Student: What surface of the target, a P-II family nitrogen regulator from Aeriscardovia sp., does this nanobody cover?

Target: MMMVEAIVRVEKLEEVKKCMAGLGINGFTISSCFGYGEEEGPREEYRGRRYDSDLIERMKVEVVCGSVEEATAISSSLSDALSTGRPGDGMVFSFPLSSYSKIRK

Starting nanobody: QVQLVESGGGLVQAEGSLRLSCLVSGDISGYAYMGWYRQAPGKQREFVARIYNNGDTNYADSVRGRFTISKDNSKKTLYLQMGSLQPEDTAVYYCRLAGFGDYWGQGTQVTVSS

A model of the two together, with the target as the first chain:
Amino acid sequence: MMMVEAIVRVEKLEEVKKCMAGLGINGFTISSCFGYGEEEGPREEYRGRRYDSDLIERMKVEVVCGSVEEATAISSSLSDALSTGRPGDGMVFSFPLSSYSKIRK
Amino acid sequence: QVQLVESGGGLVQAEGSLRLSCLVSGDISGYAYMGWYRQAPGKQREFVARIYNNGDTNYADSVRGRFTISKDNSKKTLYLQMGSLQPEDTAVYYCRLAGFGDYWGQGTQVTVSS
Repeated sequence: MMMVEAIVRVEKLEEVKKCMAGLGINGFTISSCFGYGEEEGPREEYRGRRYDSDLIERMKVEVVCGSVEEATAISSSLSDALSTGRPGDGMVFSFPLSSYSKIRK
Repeated sequence: QVQLVESGGGLVQAEGSLRLSCLVSGDISGYAYMGWYRQAPGKQREFVARIYNNGDTNYADSVRGRFTISKDNSKKTLYLQMGSLQPEDTAVYYCRLAGFGDYWGQGTQVTVSS
């Protein structure tokens, strides 16, 4: 079992949903998160930063799949469909799961 | 085991039109989208157009308004209708299916002369 995890722009939610629907993937999780790092916004004349100006809202997508081949295909599909070519497009990870089980009666 | 075969390329005069086809064969259980990409001599391959399984489309800015991507699910065929062609559209055009595998065709040459 493999996990595919993507941290991507929040405005790309519809593209994620379209990719997953086409693949027939019903079991994925979307959550809000914040990324920390270099940000060009402050040098672009933004004023009045209150906290850490490098915190940027992102969307995390998690999907479990059965093989390395499937994980690679999902990762490639998301990378291309979600790319704008600009810094901050995000990243996609994949890794094996040591165990997996559904919580149900 | 999916195969994609492009056709419809050729030589065309500037301002002309051309329609590319991509026949998809093999077992397709599902896919995120299909698309067209192109590579001019000495350049990196670039995105041209994408059509999602639900029919929604995206286009590169350089072709928006001139090219139309479409598909016919019954014929398992992807199309690219190219209009108002210019010499800078000259390239090898590749079709792609992004599914549970990442499949590419062998490409078809499009040459636009002035």

Tutor: Mainly two helical stretches, one around Lys18 to Leu23 and another from Glu70 to Ala81, numbering each chain sequentially. They offer nonpolar patches alongside charged residues such as Lys18 and Asp80. Every structure and binding effect we discuss is computed, not measured.

Student: The starting nanobody is the current lead. Could glutamate in place of its Asp56, with threonine in place of Asp102, tighten its hold?

Tutor: No, the predicted hold is far looser, with no reliable pose. Asp56 in CDR2 forms a salt bridge with the target's Lys18, while Asp102 only grazes the target's Ser76. Glutamate keeps the charge, but its extra length may misplace it.

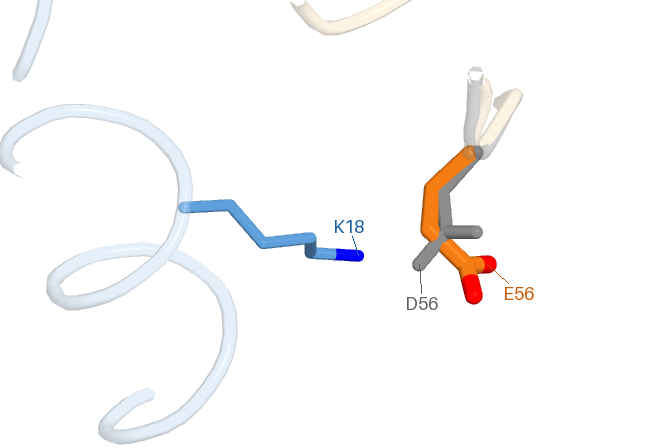
Glu56 (orange) overlaid on the earlier pose with Asp56 (gray), beside the target's Lys18 (blue). Dashes in these pictures mark polar contacts in a single prediction; some don't hold up in repeat predictions, and the text doesn't count them.

Student: Should I order leucine in place of Gly99 with tyrosine in place of Phe100?

Tutor: Predicted binding drops sharply, and the placement is uncertain. In CDR3, Phe100 rests against the target's Leu23, Ile25 and Glu70. Gly99 skims the target's Leu23, Ala73 and Ser77, where leucine may not fit.

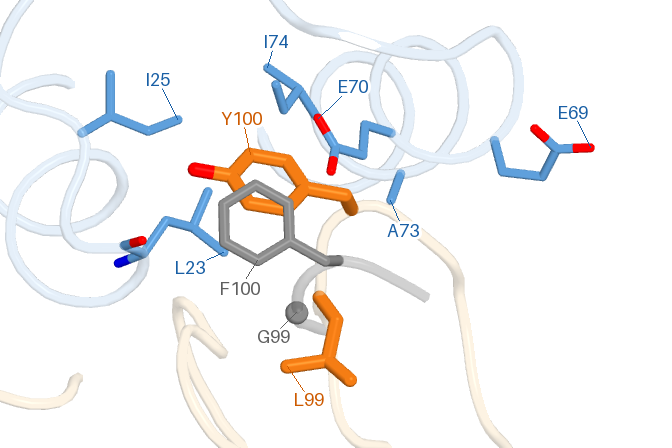
Leu99 and Tyr100 overlaid on the earlier pose, near the target's Leu23, Glu70 and Ala73.

Student: True or false: leucine in place of Phe100, with aspartate in place of Gly101, boosts affinity.

Tutor: False; computed affinity plunges, and no convincing complex emerges. Leucine offers less surface than the ring, and aspartate puts a charge where glycine brushes the target's nonpolar Ala73. Either could hurt.

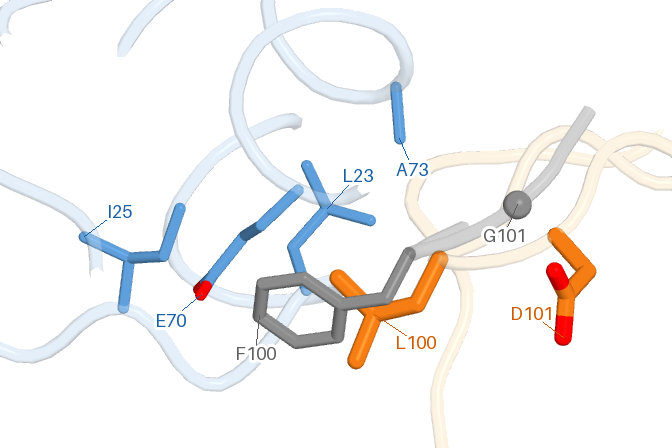
Leu100 and Asp101 with the target's Leu23, Ile25, Glu70 and Ala73.

Student: What do you predict for phenylalanine in place of Tyr31 and isoleucine in place of Tyr33?

Tutor: Complex formation is predicted to be strongly disfavoured, with no dependable pose. In CDR1, Tyr31 bonds to the target's Gly22 backbone to backbone, which phenylalanine could also do. Tyr33 lies against the target's Cys19, Ser77 and Ala81, hydrogen-bonding to Asp80 and the Ser77 backbone. Isoleucine lacks its ring and hydroxyl, probably the greater loss.

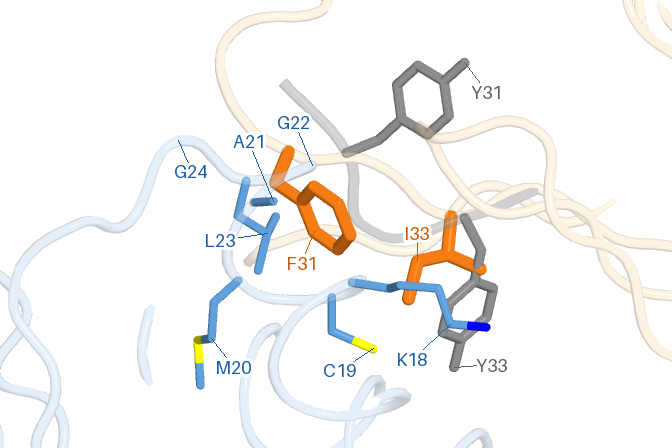
Phe31 and Ile33 overlaid on the earlier pose, near the target's Cys19, Gly22 and Leu23.

Student: Are tyrosines in place of Arg50 and Arg96 expected to increase affinity?

Tutor: No, a large decrease is expected, and the pose is unresolved. Both arginines, from CDR2 and CDR3, form salt bridges with the target's Asp80. Neutral tyrosines would leave that acid without either countercharge.

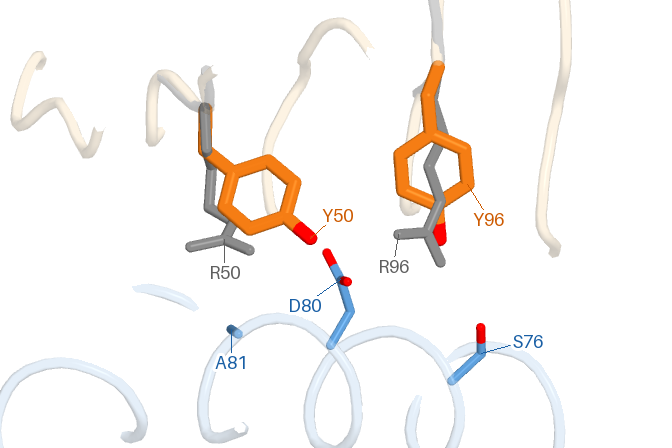
Tyr50 and Tyr96 overlaid on the earlier pose, near the target's Ser76, Asp80 and Ala81.

Student: Could serine in place of Tyr31 and tryptophan in place of Tyr33 give a tighter hold?

Tutor: No, the modelled hold is much weaker, without a trustworthy placement. Tryptophan is aromatic but lacks the hydroxyl for the target's Asp80, so a ring alone may not suffice. Shrinking Tyr31 could also unsettle the loop.

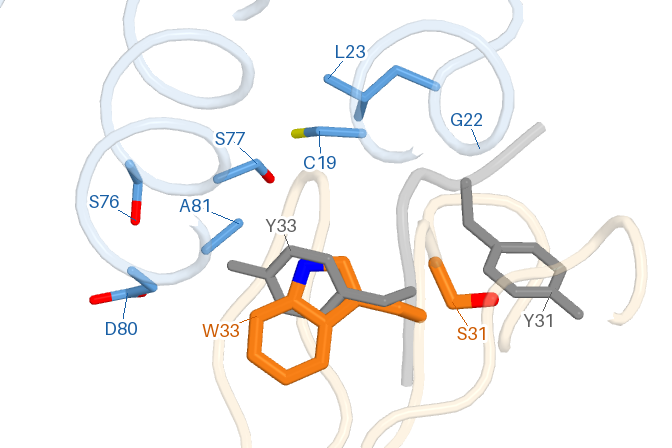
Ser31 and Trp33 with the target's Cys19, Gly22, Ser77 and Asp80.

Student: Does isoleucine in place of Tyr52, with histidine in place of Arg96, bind better or worse?

Tutor: Far worse, by prediction, with no settled pose. Tyr52 in CDR2 leans on the target's Lys18, and Arg96 engages the target's Ser76 and Asp80. Isoleucine gives up the flat ring, and a shorter, mostly neutral histidine probably cannot keep the salt bridge.

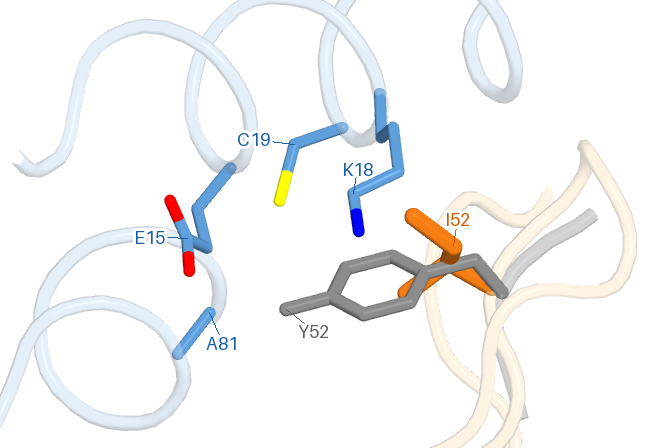
Ile52 overlaid on the earlier pose, near the target's Glu15, Lys18, Cys19 and Ala81.

Student: True or false: phenylalanine in place of Tyr31, with aspartate in place of Gly101, raises affinity.

Tutor: False; predicted affinity falls steeply, and docking is uncertain. The backbone bond to the target's Gly22 needs no hydroxyl, so I suspect aspartate, which sits near the target's acidic Glu69 and Glu70. Neither swap appears alone, though.

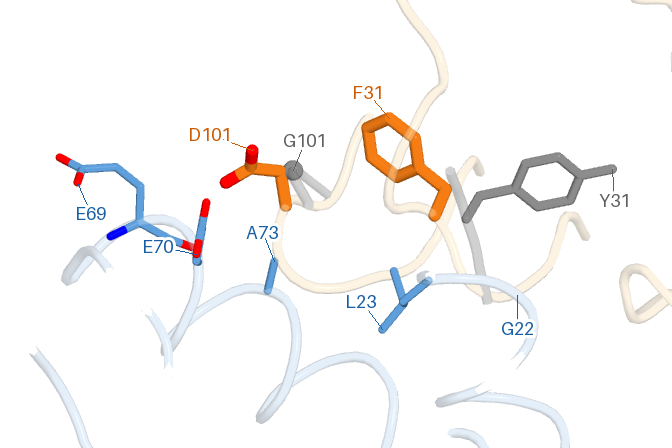
Phe31 and Asp101 overlaid on the earlier pose, near the target's Gly22, Glu70 and Ala73.

Student: Predict the effect of valine in place of Tyr33 and arginine in place of Gly99.

Tutor: The complex is predicted to be heavily disfavoured, with no credible pose. Valine cannot make Tyr33's hydrogen bonds, and arginine may crowd the target's Leu23 and Ser77.

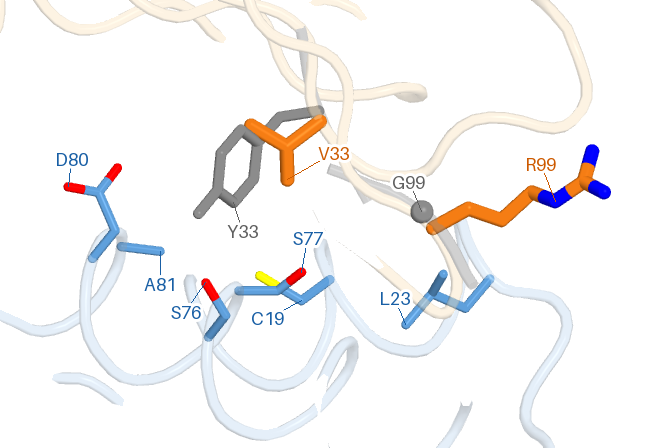
Val33 and Arg99 overlaid on the earlier pose, near the target's Leu23, Ser77 and Asp80.

Student: Is leucine in place of Ala32, with isoleucine in place of Phe100, expected to increase affinity?

Tutor: No, little change is expected, so the current lead stays. The nanobody sits differently, however. Ala32 touches the target's Cys19 and Leu23, whereas Leu32 meets Leu23 and Glu70, and Ile100 only grazes the target's Glu69. Leucine may partly take over the patch the ring vacates.

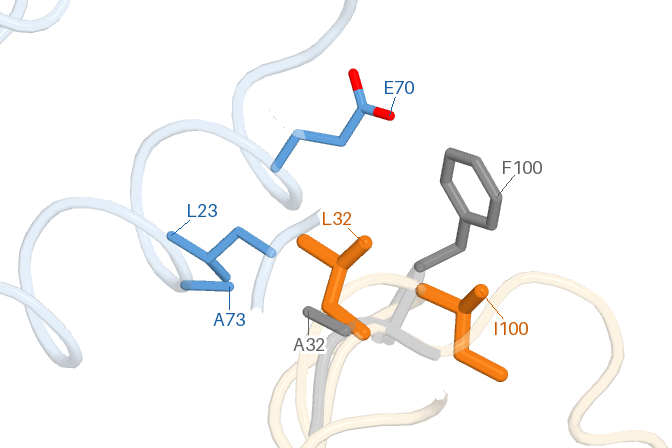
Leu32 and Ile100 with the target's Leu23, Glu70 and Ala73, the old binder overlaid on the new pose.

Student: Could isoleucine in place of Gly30 and asparagine in place of Asp56 tighten the hold?

Tutor: No, the computed hold loosens greatly, leaving no reliable pose. Asparagine keeps the size but loses the charge that pairs with the target's Lys18. Isoleucine might also strain CDR1, where Gly30 skims the target's Gly22.

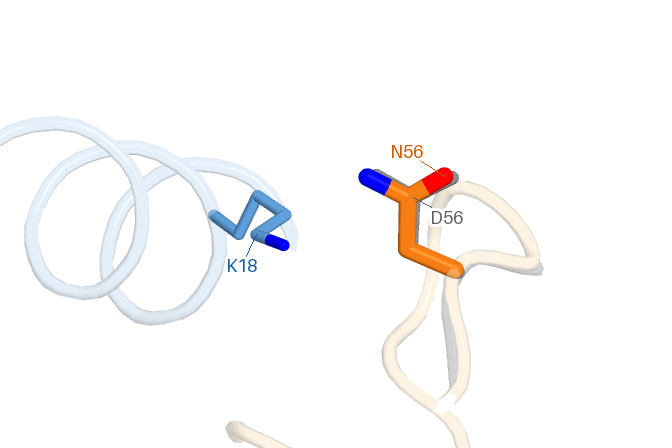
Asn56 overlaid on the earlier pose, beside the target's Lys18.

Student: Should I order aspartate in place of Asn54 with leucine in place of Ala98?

Tutor: Predicted binding improves, and this becomes the current lead. Ala98 barely reaches the target's Ser77, while Leu98 lies against Ser76, Ser77 and Asp80, plausibly filling spare room. Asp54 touches the target's Lys18 less than asparagine does, though its charge is complementary. Nearby contacts shift, with Arg96 losing its bond to the target's Ser76 and Phe100 gaining Ala73. Neither swap earns sole credit.

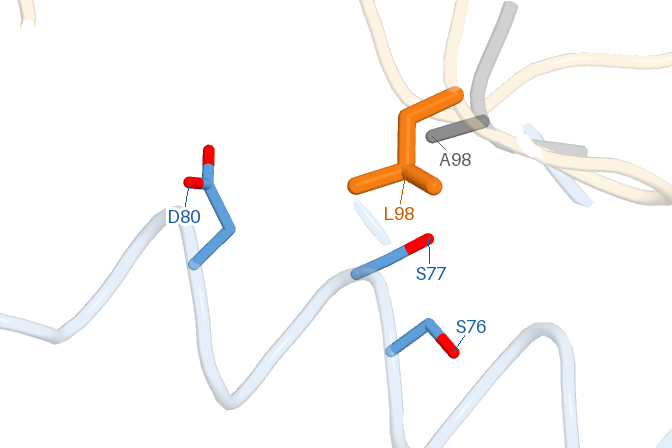
Leu98 in place of Ala98, with the target's Ser76, Ser77 and Asp80.

Student: On that new lead, true or false: lysine in place of Arg50, with leucine in place of Asp54, boosts affinity.

Tutor: False; modelled affinity collapses, with no clear placement. Arg50 bonds to both the side chain and backbone of the target's Asp80, which lysine's single amino group may not manage. Leucine also removes an acid near the target's Lys18.

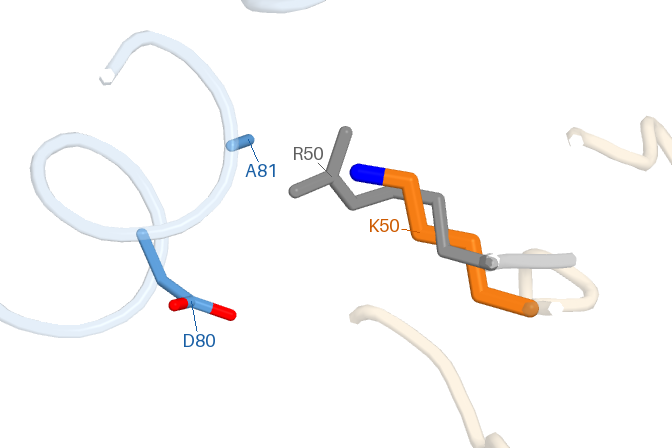
Lys50 with the target's Asp80 and Ala81.

Student: What about lysine in place of Arg50 with tyrosine in place of Gly99?

Tutor: Complex formation is again predicted to suffer badly, and the pose is uncertain. Lysine is common to both steps, but tyrosine could equally crowd glycine's spot by the target's Ala73.

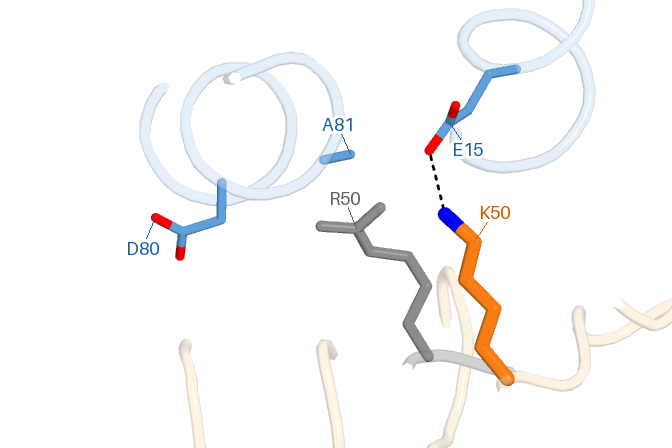
Lys50 with the target's Glu15, Asp80 and Ala81.

Student: Are arginine in place of Tyr52 and isoleucine in place of Asp56 expected to increase affinity?

Tutor: No, a steep decrease is expected, without a dependable pose. The target's Lys18 would lose a ring and a salt bridge while gaining a positive neighbour that probably repels it.

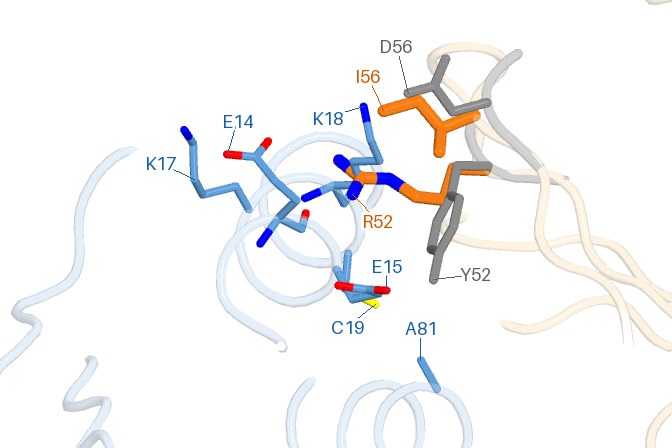
Arg52 and Ile56 overlaid on the earlier pose, near the target's Glu15 and Lys18.

Student: Could threonine in place of Tyr52 and methionine in place of Leu98 give a tighter hold?

Tutor: No, a far looser one is predicted, with no convincing complex. Threonine is probably too small to cover the target's Lys18, and flexible methionine may fit less snugly against the target's Ser77 and Asp80.

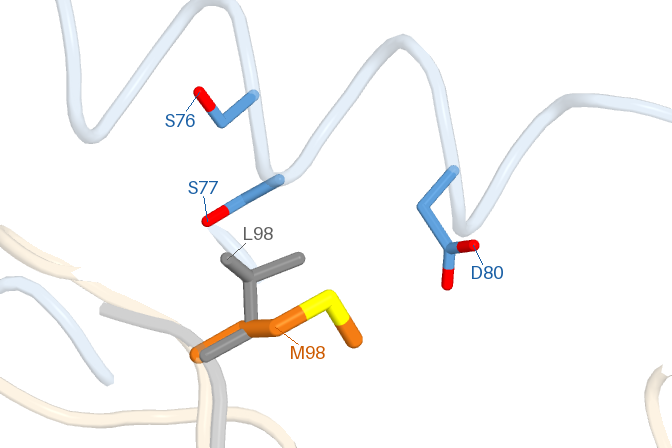
Met98 overlaid on the earlier pose, near the target's Ser76, Ser77 and Asp80.

Student: With tyrosines in place of Arg50 and Phe100, is binding better or worse?

Tutor: Worse; predicted binding drops. Tyr100 keeps the ring's contacts with the target's Leu23, Glu70 and Ala73, and adds a hydrogen bond to the Leu23 backbone. But Tyr50 merely brushes the target's Ala81, giving up the bonds to Asp80, and Tyr33 loses the target's Cys19. Those losses seem to outweigh the gain.

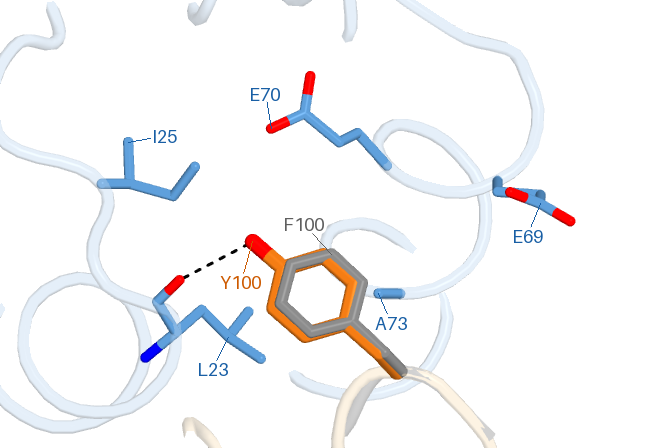
Tyr100 in place of Phe100, with the target's Leu23, Glu70 and Ala73.

Student: True or false: tryptophan in place of Tyr52, with tyrosine in place of Phe100, raises affinity.

Tutor: True, predicted affinity rises, making this the current lead. Tyr52 rests only on the target's Lys18, whereas the broader Trp52 also spans Glu15, Cys19 and Ala81. Tyr100 again bonds to the target's Leu23 backbone. Ala32 and Tyr33 lose some packing, apparently an affordable cost. Either swap, or both, may explain the gain.

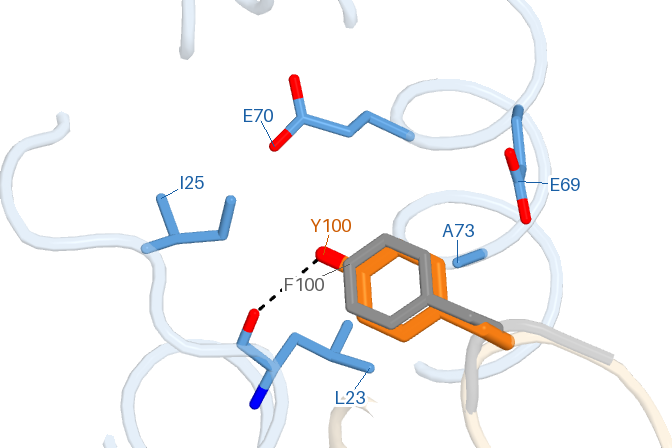
Tyr100 replacing Phe100, near the target's Leu23, Ile25, Glu70 and Ala73.

Student: From there, predict the effect of glutamate in place of Ala32 and phenylalanine in place of Tyr100.

Tutor: The complex is predicted to be strongly disfavoured, with no reliable pose. Phenylalanine gives up the bond to the target's Leu23 but serves in earlier leads, so I suspect glutamate, a charge pressed against the target's Cys19.

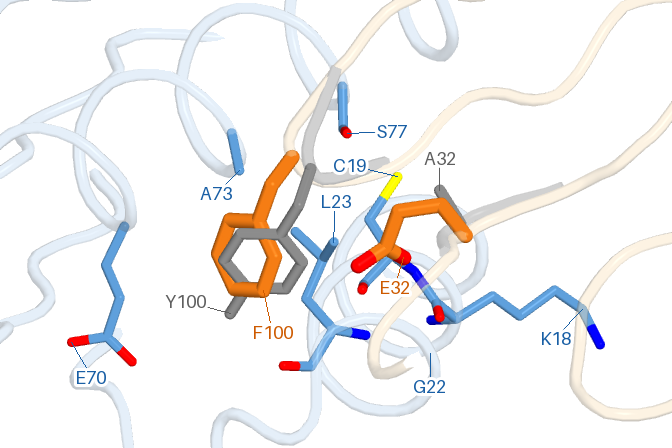
Glu32 and Phe100 overlaid on the earlier pose, near the target's Cys19, Leu23 and Glu70.

Student: Which design is best overall?

Tutor: The one carrying Trp52, Asp54, Leu98 and Tyr100. It is predicted to bind far better than the start, with moderate confidence in its interface.

Its sequence: QVQLVESGGGLVQAEGSLRLSCLVSGDISGYAYMGWYRQAPGKQREFVARIWNDGDTNYADSVRGRFTISKDNSKKTLYLQMGSLQPEDTAVYYCRLLGYGDYWGQGTQVTVSS

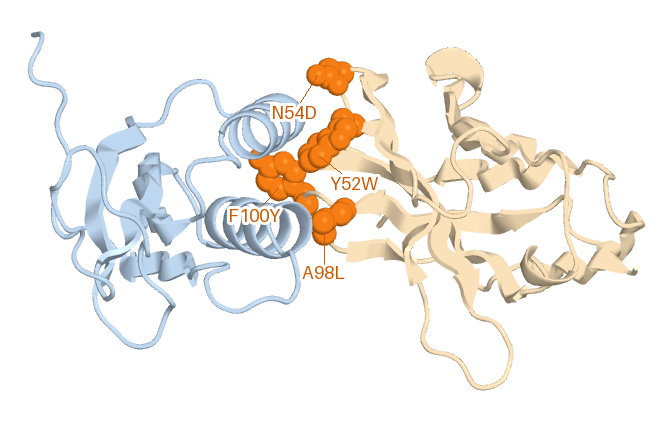
The final complex, target pale blue and nanobody pale orange, with changed side chains as orange spheres.

Student: So what does this target want?

Tutor: The predictions favor a broad aromatic at nanobody position 52 and aspartates at 54 and 56, both now forming salt bridges with the target's Lys18. Around the target's Asp80, they favor Tyr33's hydroxyl, Arg96's charge and Leu98's bulk. Arg50 seems worth keeping too, though it is not among the final contacts. Near the target's Leu23, they favor tyrosine at 100, with the backbone of 31 bonded to the target's Gly22.

They suggest avoiding bulk at Gly99, acids at 32 or 101, and smaller side chains at 33 or 52. Since every swap comes paired, these preferences remain inferences.